# Fitting a minibinder to a DUF503 protein

The binder in this study covered a face of β-strands on its target, a DUF503 domain-containing protein from Phycisphaerales. Valines, alanines and other nonpolar residues lay across that face, with polar and charged side chains among and around them. The starting binder had 64 residues in three helices.

Target sequence: MFIGVLQFELVVPGSRSLKDKRRVVKSVKDRLHREHMVSVAEVEALEHHRLAVMGLACVSNSTTHINSVLDRITEKLRSLRDARLGDVAREVLHGDHLPHAAETPGEAPEPLWTEDERRAEPQDPTA

Starting binder sequence: SKEYKEQAKEFKRDLYEALKNNVKKQGITDEKDIQKETERIMNQLSKKYAKQKKGFLARIFRAQ

Structure prediction before any mutation:
Amino acid sequence: MFIGVLQFELVVPGSRSLKDKRRVVKSVKDRLHREHMVSVAEVEALEHHRLAVMGLACVSNSTTHINSVLDRITEKLRSLRDARLGDVAREVLHGDHLPHAAETPGEAPEPLWTEDERRAEPQDPTA
Amino acid sequence: SKEYKEQAKEFKRDLYEALKNNVKKQGITDEKDIQKETERIMNQLSKKYAKQKKGFLARIFRAQ
């Protein structure tokens, strides 16, 4: 299993507020989610009203497929009308060193991510 | 930072579902085994990337 990672910048020159930028970012995220099986988040510059630094990941058993998906996403981002694509960085991660739990009888390791982080719905207002 | 925490939660949820779909494609069919393997992979990613100094995955897995 492989994980393709893409970090990219979106410049929103027509944005006059953080709300304007977030609307454009949401539109891009929704489009990417609709067309690809990817995880997408704004990862830096969250308070900047014209710049969004985005992170994206996709999962596949094929590095060729990952690179094809990342290429298509990059092309789609270049064609945006409401934003301009800035710097792009790509990485492909190997998951073949992640051992299967079923092969190792014995102690259960403590998880580093929690039940709250798995859920789609909020449990309590913590913000 | 609260917006970032919400972004990180959404990202990890989407990644979990993508990993789960990949686990199914590997031929694991029992729901308990699918969930167990998906959890194992997420935990290993969290261990690996929470230790790194740079990169957005490191920040995602360290976010609460």

Every structure and outcome here reflects a computational model's view of the interface, and none was measured in a lab. A script chose the swaps, all in the binder, and each mutant was compared with the reference, the best design up to that point.

## 1. E3D and L45I

Binder Glu3, in helix 1, lay against target Arg22 and Leu46, while binder Leu45, in helix 2, rested on target Ile3. The model said the swaps left the interface about as strong as before, so the starting design remained the reference.

The shorter Asp3 only grazed target Leu46, and Ile45 touched target Ile3 and Leu98. Both swaps preserved side-chain character, which may explain the tolerance.

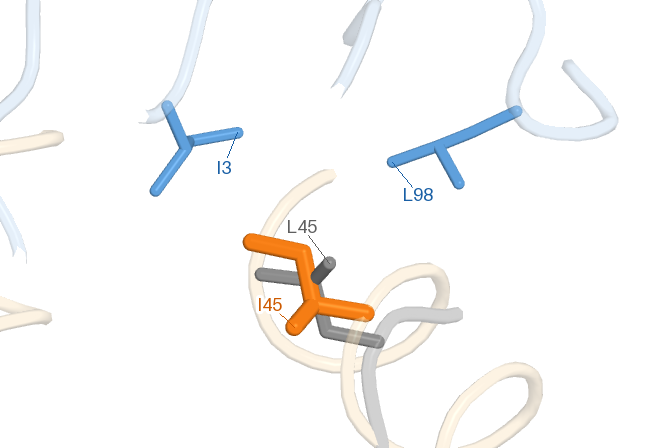
L45I beside target Ile3 and Leu98, with the old side chain gray, the new one orange and target residues blue. Dashes in these pictures mark polar contacts in a single prediction; the discussion ignores those that don't recur across predictions.

## 2. K2Y and F11I

In binder helix 1, Lys2 had no lasting partner, whereas Phe11 spread across target Ser39, Val40, Ala41, Leu56 and Ala57. Computed for this pair: weaker binding to the target. Neither swap was kept.

Tyr2 also found no partner, and Ile11 no longer reached target Leu56 or Ala57. The binder shifted, losing contacts that included its Glu10 salt bridge to target Lys29. A broad ring probably spanned the neighboring strands better than isoleucine could, although F11I was not tested alone.

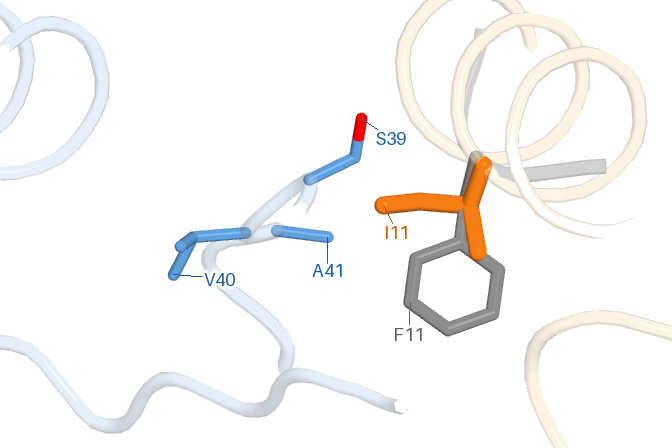
F11I with target Ser39, Val40 and Ala41, the old binder overlaid on the new pose.

## 3. K12Y and M42F

Binder Lys12, in helix 1, formed a salt bridge with target Glu117, and binder Met42, in helix 2, touched target Trp113. When binding to the target was examined, the prediction was a loss relative to the reference, and the mutant was dropped.

The binder moved, and neither new ring held a steady contact. Losing the charge pair, the flexible methionine's fit, or both could have been responsible.

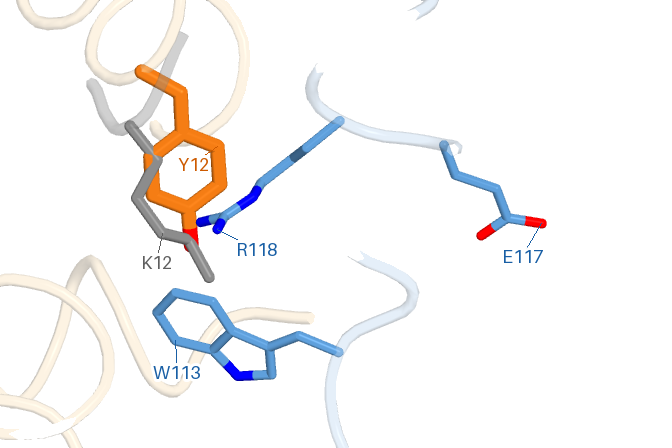
K12Y with target Trp113, Glu117 and Arg118.

## 4. K9R

Binder Lys9, in helix 1, only brushed target Glu117. The K9R mutant was built from the reference and was predicted to bind neither more nor less tightly, so it was set aside.

Arg9 settled against target Glu117, and binder Phe56 picked up target Gln7. Exchanging one positive side chain for another apparently mattered little.

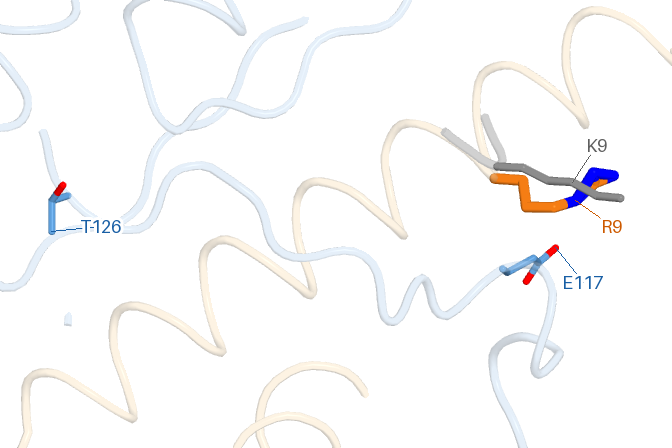
K9R with target Glu117 and Thr126.

## 5. Y49R and Q52K

Binder Tyr49, in helix 2, leaned on target Leu93, while binder Gln52, in the following loop, had no regular contact. The model said these swaps strengthened the interface, and the mutant became the reference.

In a shifted pose, Arg49 kept target Leu93 and formed a salt bridge with target Glu91, while Lys52 reached target Leu112. Added positive charge near a glutamate may have helped, as may replacing a rigid ring with a flexible chain. Neither swap could be credited alone.

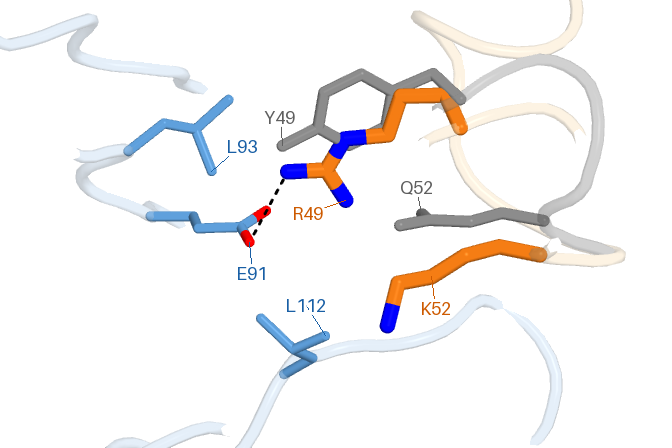
Y49R and Q52K with target Glu91, Leu93 and Leu112, the old binder overlaid on the new pose.

## 6. Q44V and K48R

In binder helix 2, Gln44 skimmed target Pro99, and Lys48 skimmed target Leu98 and Pro99. The computation for this pair gave weaker binding, and the reference stood.

Val44 met target Leu98, Arg48 lightly touched target Leu93 and Leu98, and binder Arg40 gained target His100. These contacts did not explain the loss.

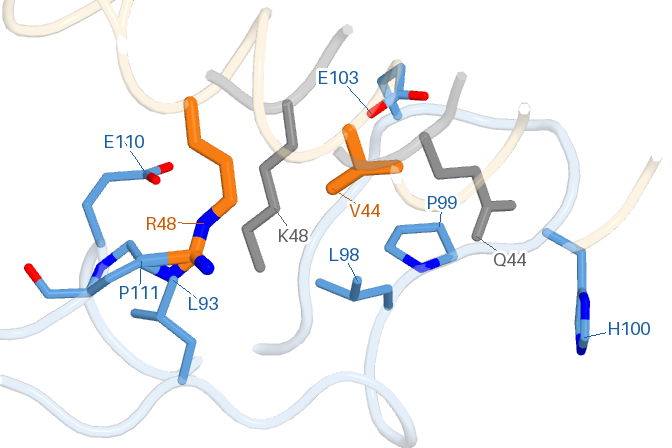
Q44V and K48R near target Leu93, Leu98, Pro99 and His100.

## 7. K54F and R59K

Binder Lys54, in the loop before helix 3, had no steady partner, and binder Arg59, within that helix, packed against target Glu44 and formed a salt bridge to it. Predicted binding came out level with the reference, which stayed in place.

The binder shifted, with Phe54 lying on target Val5, Ala89, Arg90 and Glu91. Lys59 retained the salt bridge but lost the packing. A gain and a loss may have cancelled, or both may have been unimportant.

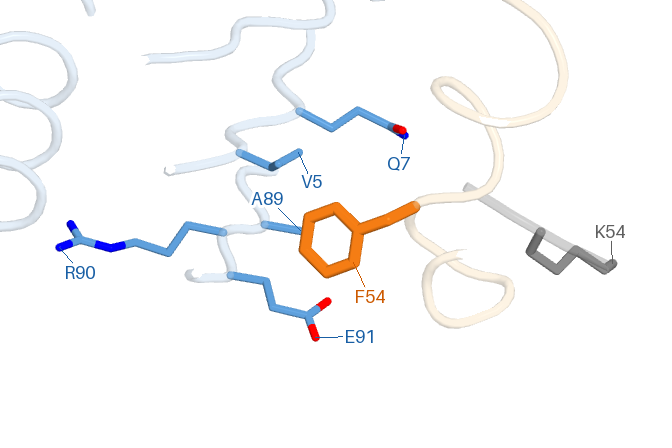
K54F near target Val5, Ala89, Arg90 and Glu91, the old binder overlaid on the new pose.

## 8. L15V and L45H

Binder Leu15, in helix 1, hydrogen-bonded through its backbone to target Ser39, and binder Leu45 now sat against target Ile3 and Leu98. Built from the reference, this mutant was predicted to be by far the weaker binder and was discarded.

The model could not place it on the target with any confidence, leaving no contacts to interpret. Polar histidine may have suited the greasy patch poorly, or valine, a weak helix former, may have unsettled helix 1.

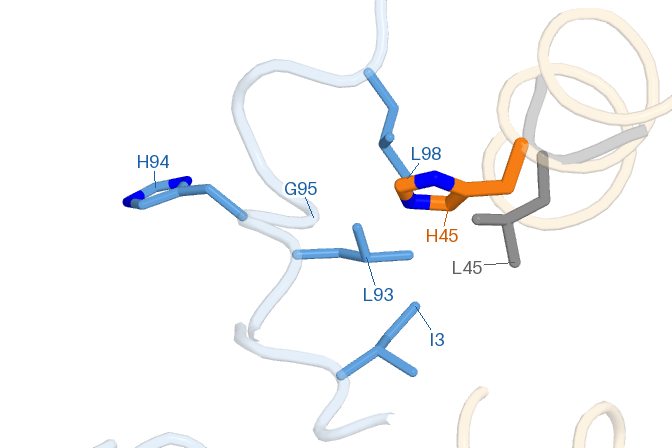
L45H near target Ile3, Leu93 and Leu98, the mutant overlaid on the earlier design's pose.

## 9. D14N

Binder Asp14, in helix 1, rested against target Ser39. According to the model, D14N left the strength of the interface essentially intact, and the reference did not change.

In a shifted pose, Asn14 kept that contact and hydrogen-bonded to target His33, while the backbone of binder Phe11 bonded to target Ser39. New hydrogen bonds often just replace bonds to water, which may be why these brought no clear benefit.

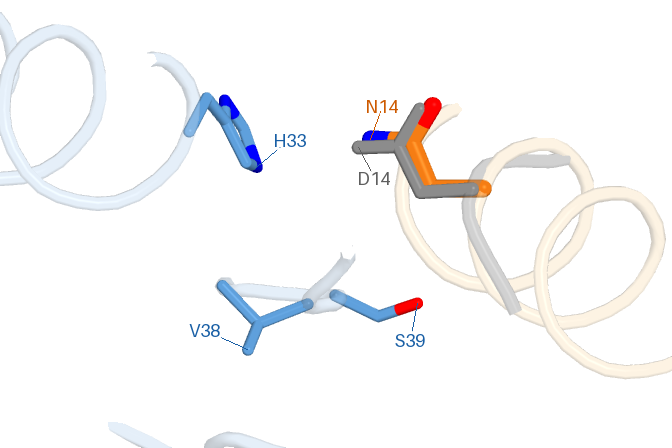
D14N with target His33, Val38 and Ser39, the old binder overlaid on the new pose.

## 10. A18L and L19V

In binder helix 1, Ala18 touched only target Val59, and Leu19 touched target Met1 and Val59. Computed for these swaps: much tighter binding. This mutant became the reference.

Leu18 stretched across target Met37, Val38, Ser39 and Val59, while Val19 kept only target Met1. As the pose adjusted, binder Gln7 reached target Ala41, and the backbone hydrogen bond to target Ser39 passed from binder Leu15 to Phe11. Leucine probably covered nonpolar surface that alanine had left open, though the swaps were not separated here.

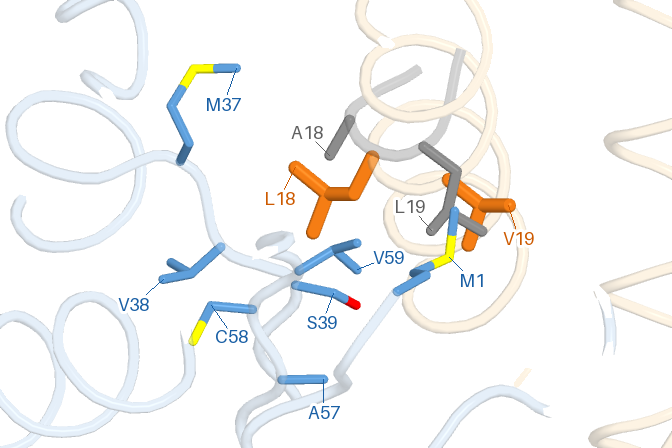
A18L and L19V near target Met1, Met37, Val38, Ser39 and Val59.

## 11. Q7K and N22E

In helix 1, binder Gln7 touched target Ala41 and Glu42 and hydrogen-bonded to target Lys29 and the Glu42 backbone. Farther along, binder Asn22 lay on target Met1 and Val59 and hydrogen-bonded to target Asn61. Binding was examined for this mutant, and the predicted result was a loss, so it was not kept.

Lys7 gave up the glutamine's contacts and touched only target Leu46. Glu22 kept the asparagine's partners, adding target Ser60 and a bond to the Asn61 backbone. Position 7 seemed the likelier cause, since lysine cannot accept a hydrogen bond from target Lys29 and would repel it.

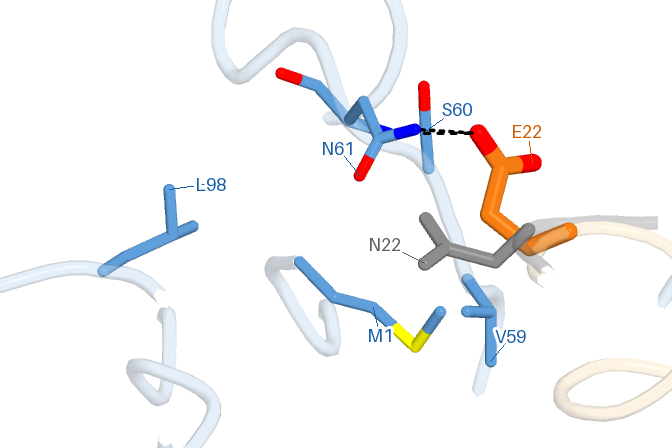
N22E near target Met1, Val59, Ser60 and Asn61.

## 12. K25Y

Binder Lys25, late in helix 1, made no persistent contact. Made from the reference, K25Y was expected to bind about equally well and was not carried forward.

Tyr25 met target Pro125, near the end of the target chain, where a contact may have been too peripheral to matter.

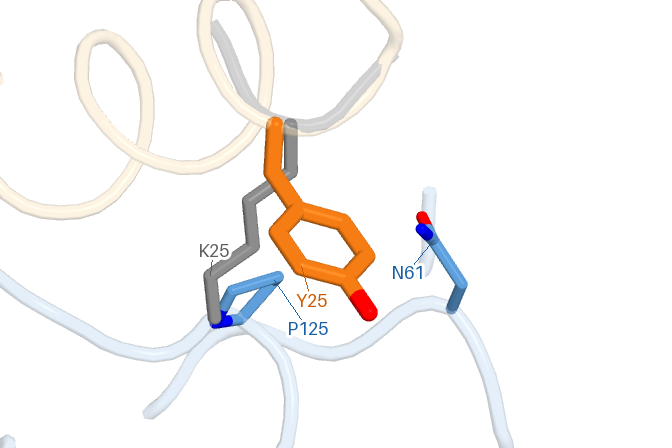
K25Y with target Asn61 and Pro125, the old binder overlaid on the new pose.

## 13. F56M and I60F

In binder helix 3, Phe56 nestled among target Val5, Gln7, Val43 and Gly55, while Ile60 just reached target Val43. The model said the pair greatly weakened the interface, and it was rejected.

Met56 slid away from target Val43 and Gly55 toward Ala89, Arg90 and Glu91. With the binder displaced, Phe60 lay on target Ala41 and Val43, and binder Tyr4 lost the latter. Glycine leaves room for a flat ring, so vacating that spot plausibly hurt, though the bulk of Phe60 may have contributed.

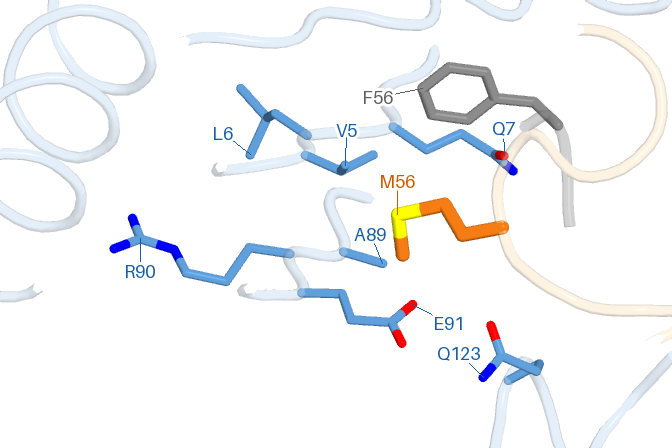
F56M near target Val5, Gln7, Ala89, Arg90 and Glu91, the old binder overlaid on the new pose.

## 14. N22E and I41Y

Binder Asn22 contacted target Met1, Val59 and Asn61, and binder Ile41, in helix 2, also touched target Met1. The computed result was roughly unaltered binding, so the reference held.

Glu22 made the same contacts as in mutant 11, and Tyr41 extended from target Met1 to Ile3 and Gly95. Unless tyrosine masked a penalty, glutamate was tolerated, which pointed further toward Q7K as the earlier problem.

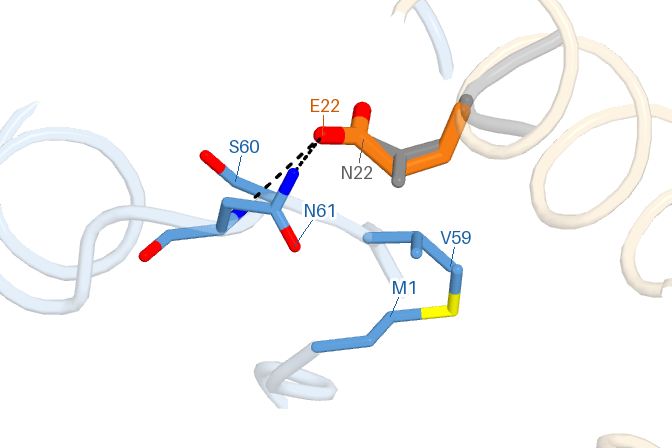
N22E with target Met1, Val59, Ser60 and Asn61, the old binder overlaid on the new pose.

## 15. L18A and N22E

Binder Leu18 covered target Met37, Val38, Ser39 and Val59, a helical turn from where binder Asn22 met target Met1, Val59 and Asn61. When this mutant's binding was modelled, the result was a large loss, and it was dropped.

Ala18 reached only target Val59, and the backbone bond to target Ser39 returned from binder Phe11 to Leu15. Glu22 behaved much as in mutant 14, where it had seemed harmless, so the missing leucine was the probable cause.

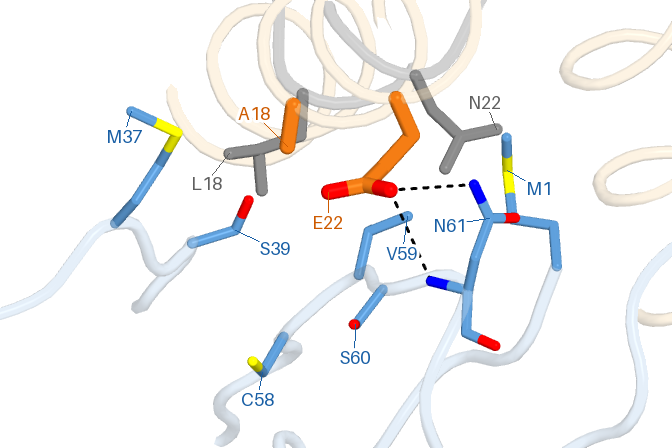
L18A and N22E near target Met1, Met37, Ser39, Val59 and Asn61.

## 16. L18R and I41L

Binder Leu18 occupied the patch around target Met37 and Val59, and binder Ile41 lay on target Met1. This mutant, derived from the reference, was predicted to be the weaker binder and was set aside.

Leu41 kept target Met1. Arg18 still touched target Met37, Val38 and Val59 and hydrogen-bonded to target His33, Ser39 and the Val38 backbone. However, binder Gln7 lost target Ala41, and binder Phe11 lost target Ala57 and its bond to Ser39. Arginine's long stem may have partly imitated leucine, while its charged tip was costly to accommodate.

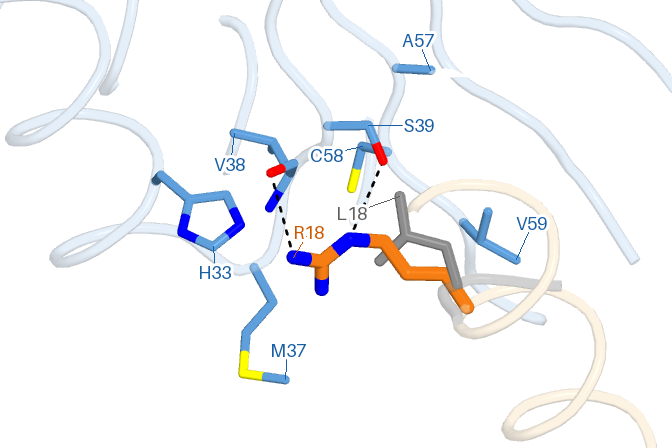
L18R near target His33, Met37, Val38, Ser39 and Val59.

## 17. Q26F and F56Y

Binder Gln26, in helix 1, grazed target Asn61, and binder Phe56 sat on target Val5, Gln7, Val43 and Gly55. The model said these swaps severely weakened the interface, and neither was retained.

The binder shifted, with Phe26 meeting target Leu98 and Tyr56 touching only target Gln7 and Ala89. The largely nonpolar site probably had no place for tyrosine's hydroxyl, although an effect of Q26F could not be excluded.

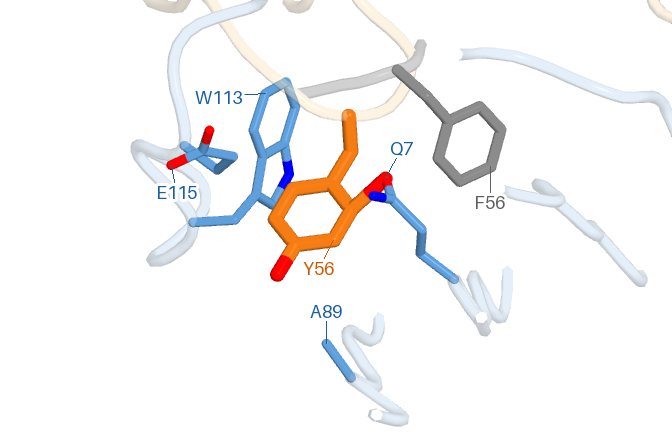
F56Y near target Gln7 and Ala89, the old binder overlaid on the new pose.

## 18. R49M

Binder Arg49, in helix 2, paired its charge with target Glu91 and leaned on target Leu93. Computed for R49M: tighter binding to the target. The mutant became the reference.

The pose shifted, and Met49 had no salt bridge and only faint contact with target Leu93. That bridge was evidently dispensable. The local contacts did not explain the gain, though a flexible, uncharged chain may have let the binder settle better.

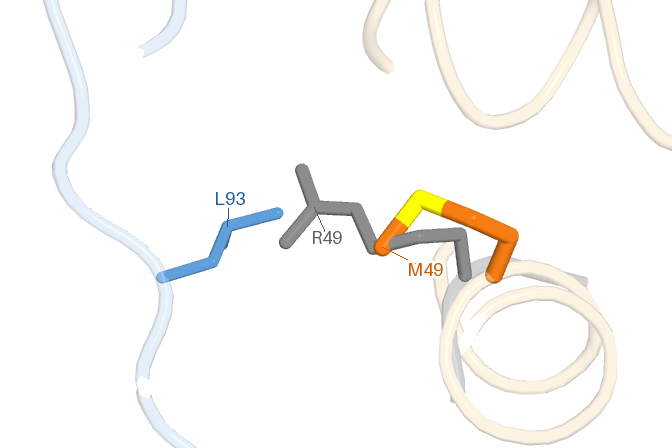
R49M with target Leu93, the old binder overlaid on the new pose.

## 19. F11Y and F56R

Binder Phe11 lay across target Ser39, Val40, Ala41, Leu56 and Ala57, and binder Phe56 contacted target Val5, Gln7, Val43, Gly55 and Leu56. Predicted binding for this mutant fell far below that of the reference, which was kept.

Tyr11 lost only target Ala57, but Arg56 left the ring's site for a salt bridge with target Glu44, which binder Arg59 lost as the pose shifted. Emptying the nonpolar site was probably the larger cost, though the swaps were not tested separately.

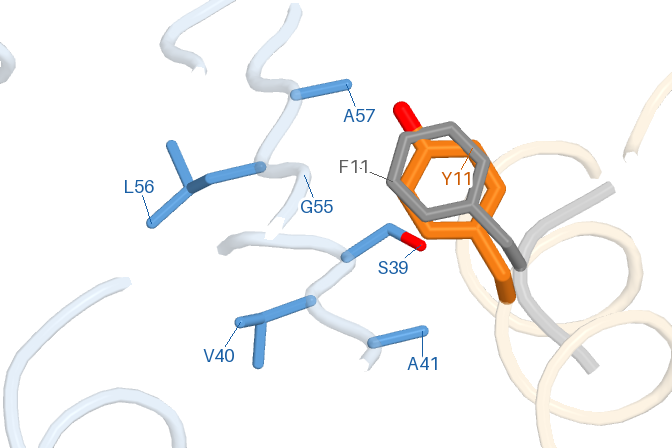
F11Y near target Ser39, Val40, Ala41, Leu56 and Ala57.

## The final design and what this target wants

The best design was mutant 18, which carried A18L, L19V, Y49M and Q52K relative to the start. It was predicted to bind far better than the starting design, and its interface was modelled with confidence.

Final binder sequence: SKEYKEQAKEFKRDLYELVKNNVKKQGITDEKDIQKETERIMNQLSKKMAKKKKGFLARIFRAQ

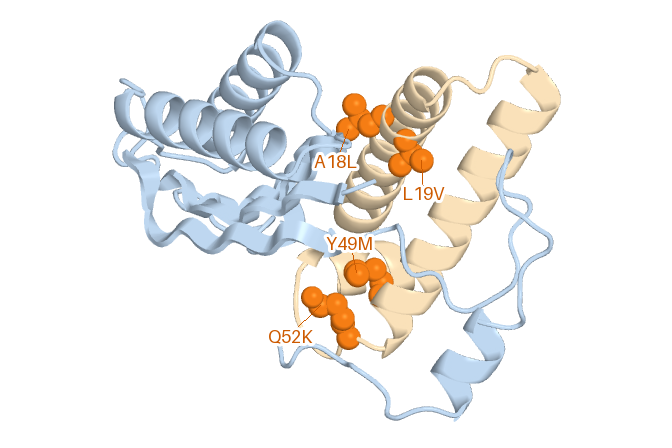
The final complex, with the target pale blue, the binder pale orange and side chains that differ from the start as orange spheres.

The predictions favored large nonpolar side chains seated on the target's strands. Binder Phe11 spanned the surface around target Ala41 and Ala57, binder Leu18 bridged target Met37 and Val59, and binder Phe56 lay over target Val5, Val43 and Gly55. Every mutant that made one of these smaller, more polar or charged was predicted to bind more weakly, although each carried a second swap.

Around that core, the favored design placed hydrogen-bonding Gln7 and acidic Glu10 against target Lys29, and basic Lys52 and Arg59 against target Glu91 and Glu44, respectively. It kept nonpolar Leu45 on target Ile3, and methionine was preferred to arginine at binder position 49. Less directly, the predictions argued against lysine at binder position 7 and against combining L15V with L45H. Extra hydrogen bonds or aromatic contacts at the rim generally brought no predicted gain, so the advice they supported was to fit the nonpolar core first.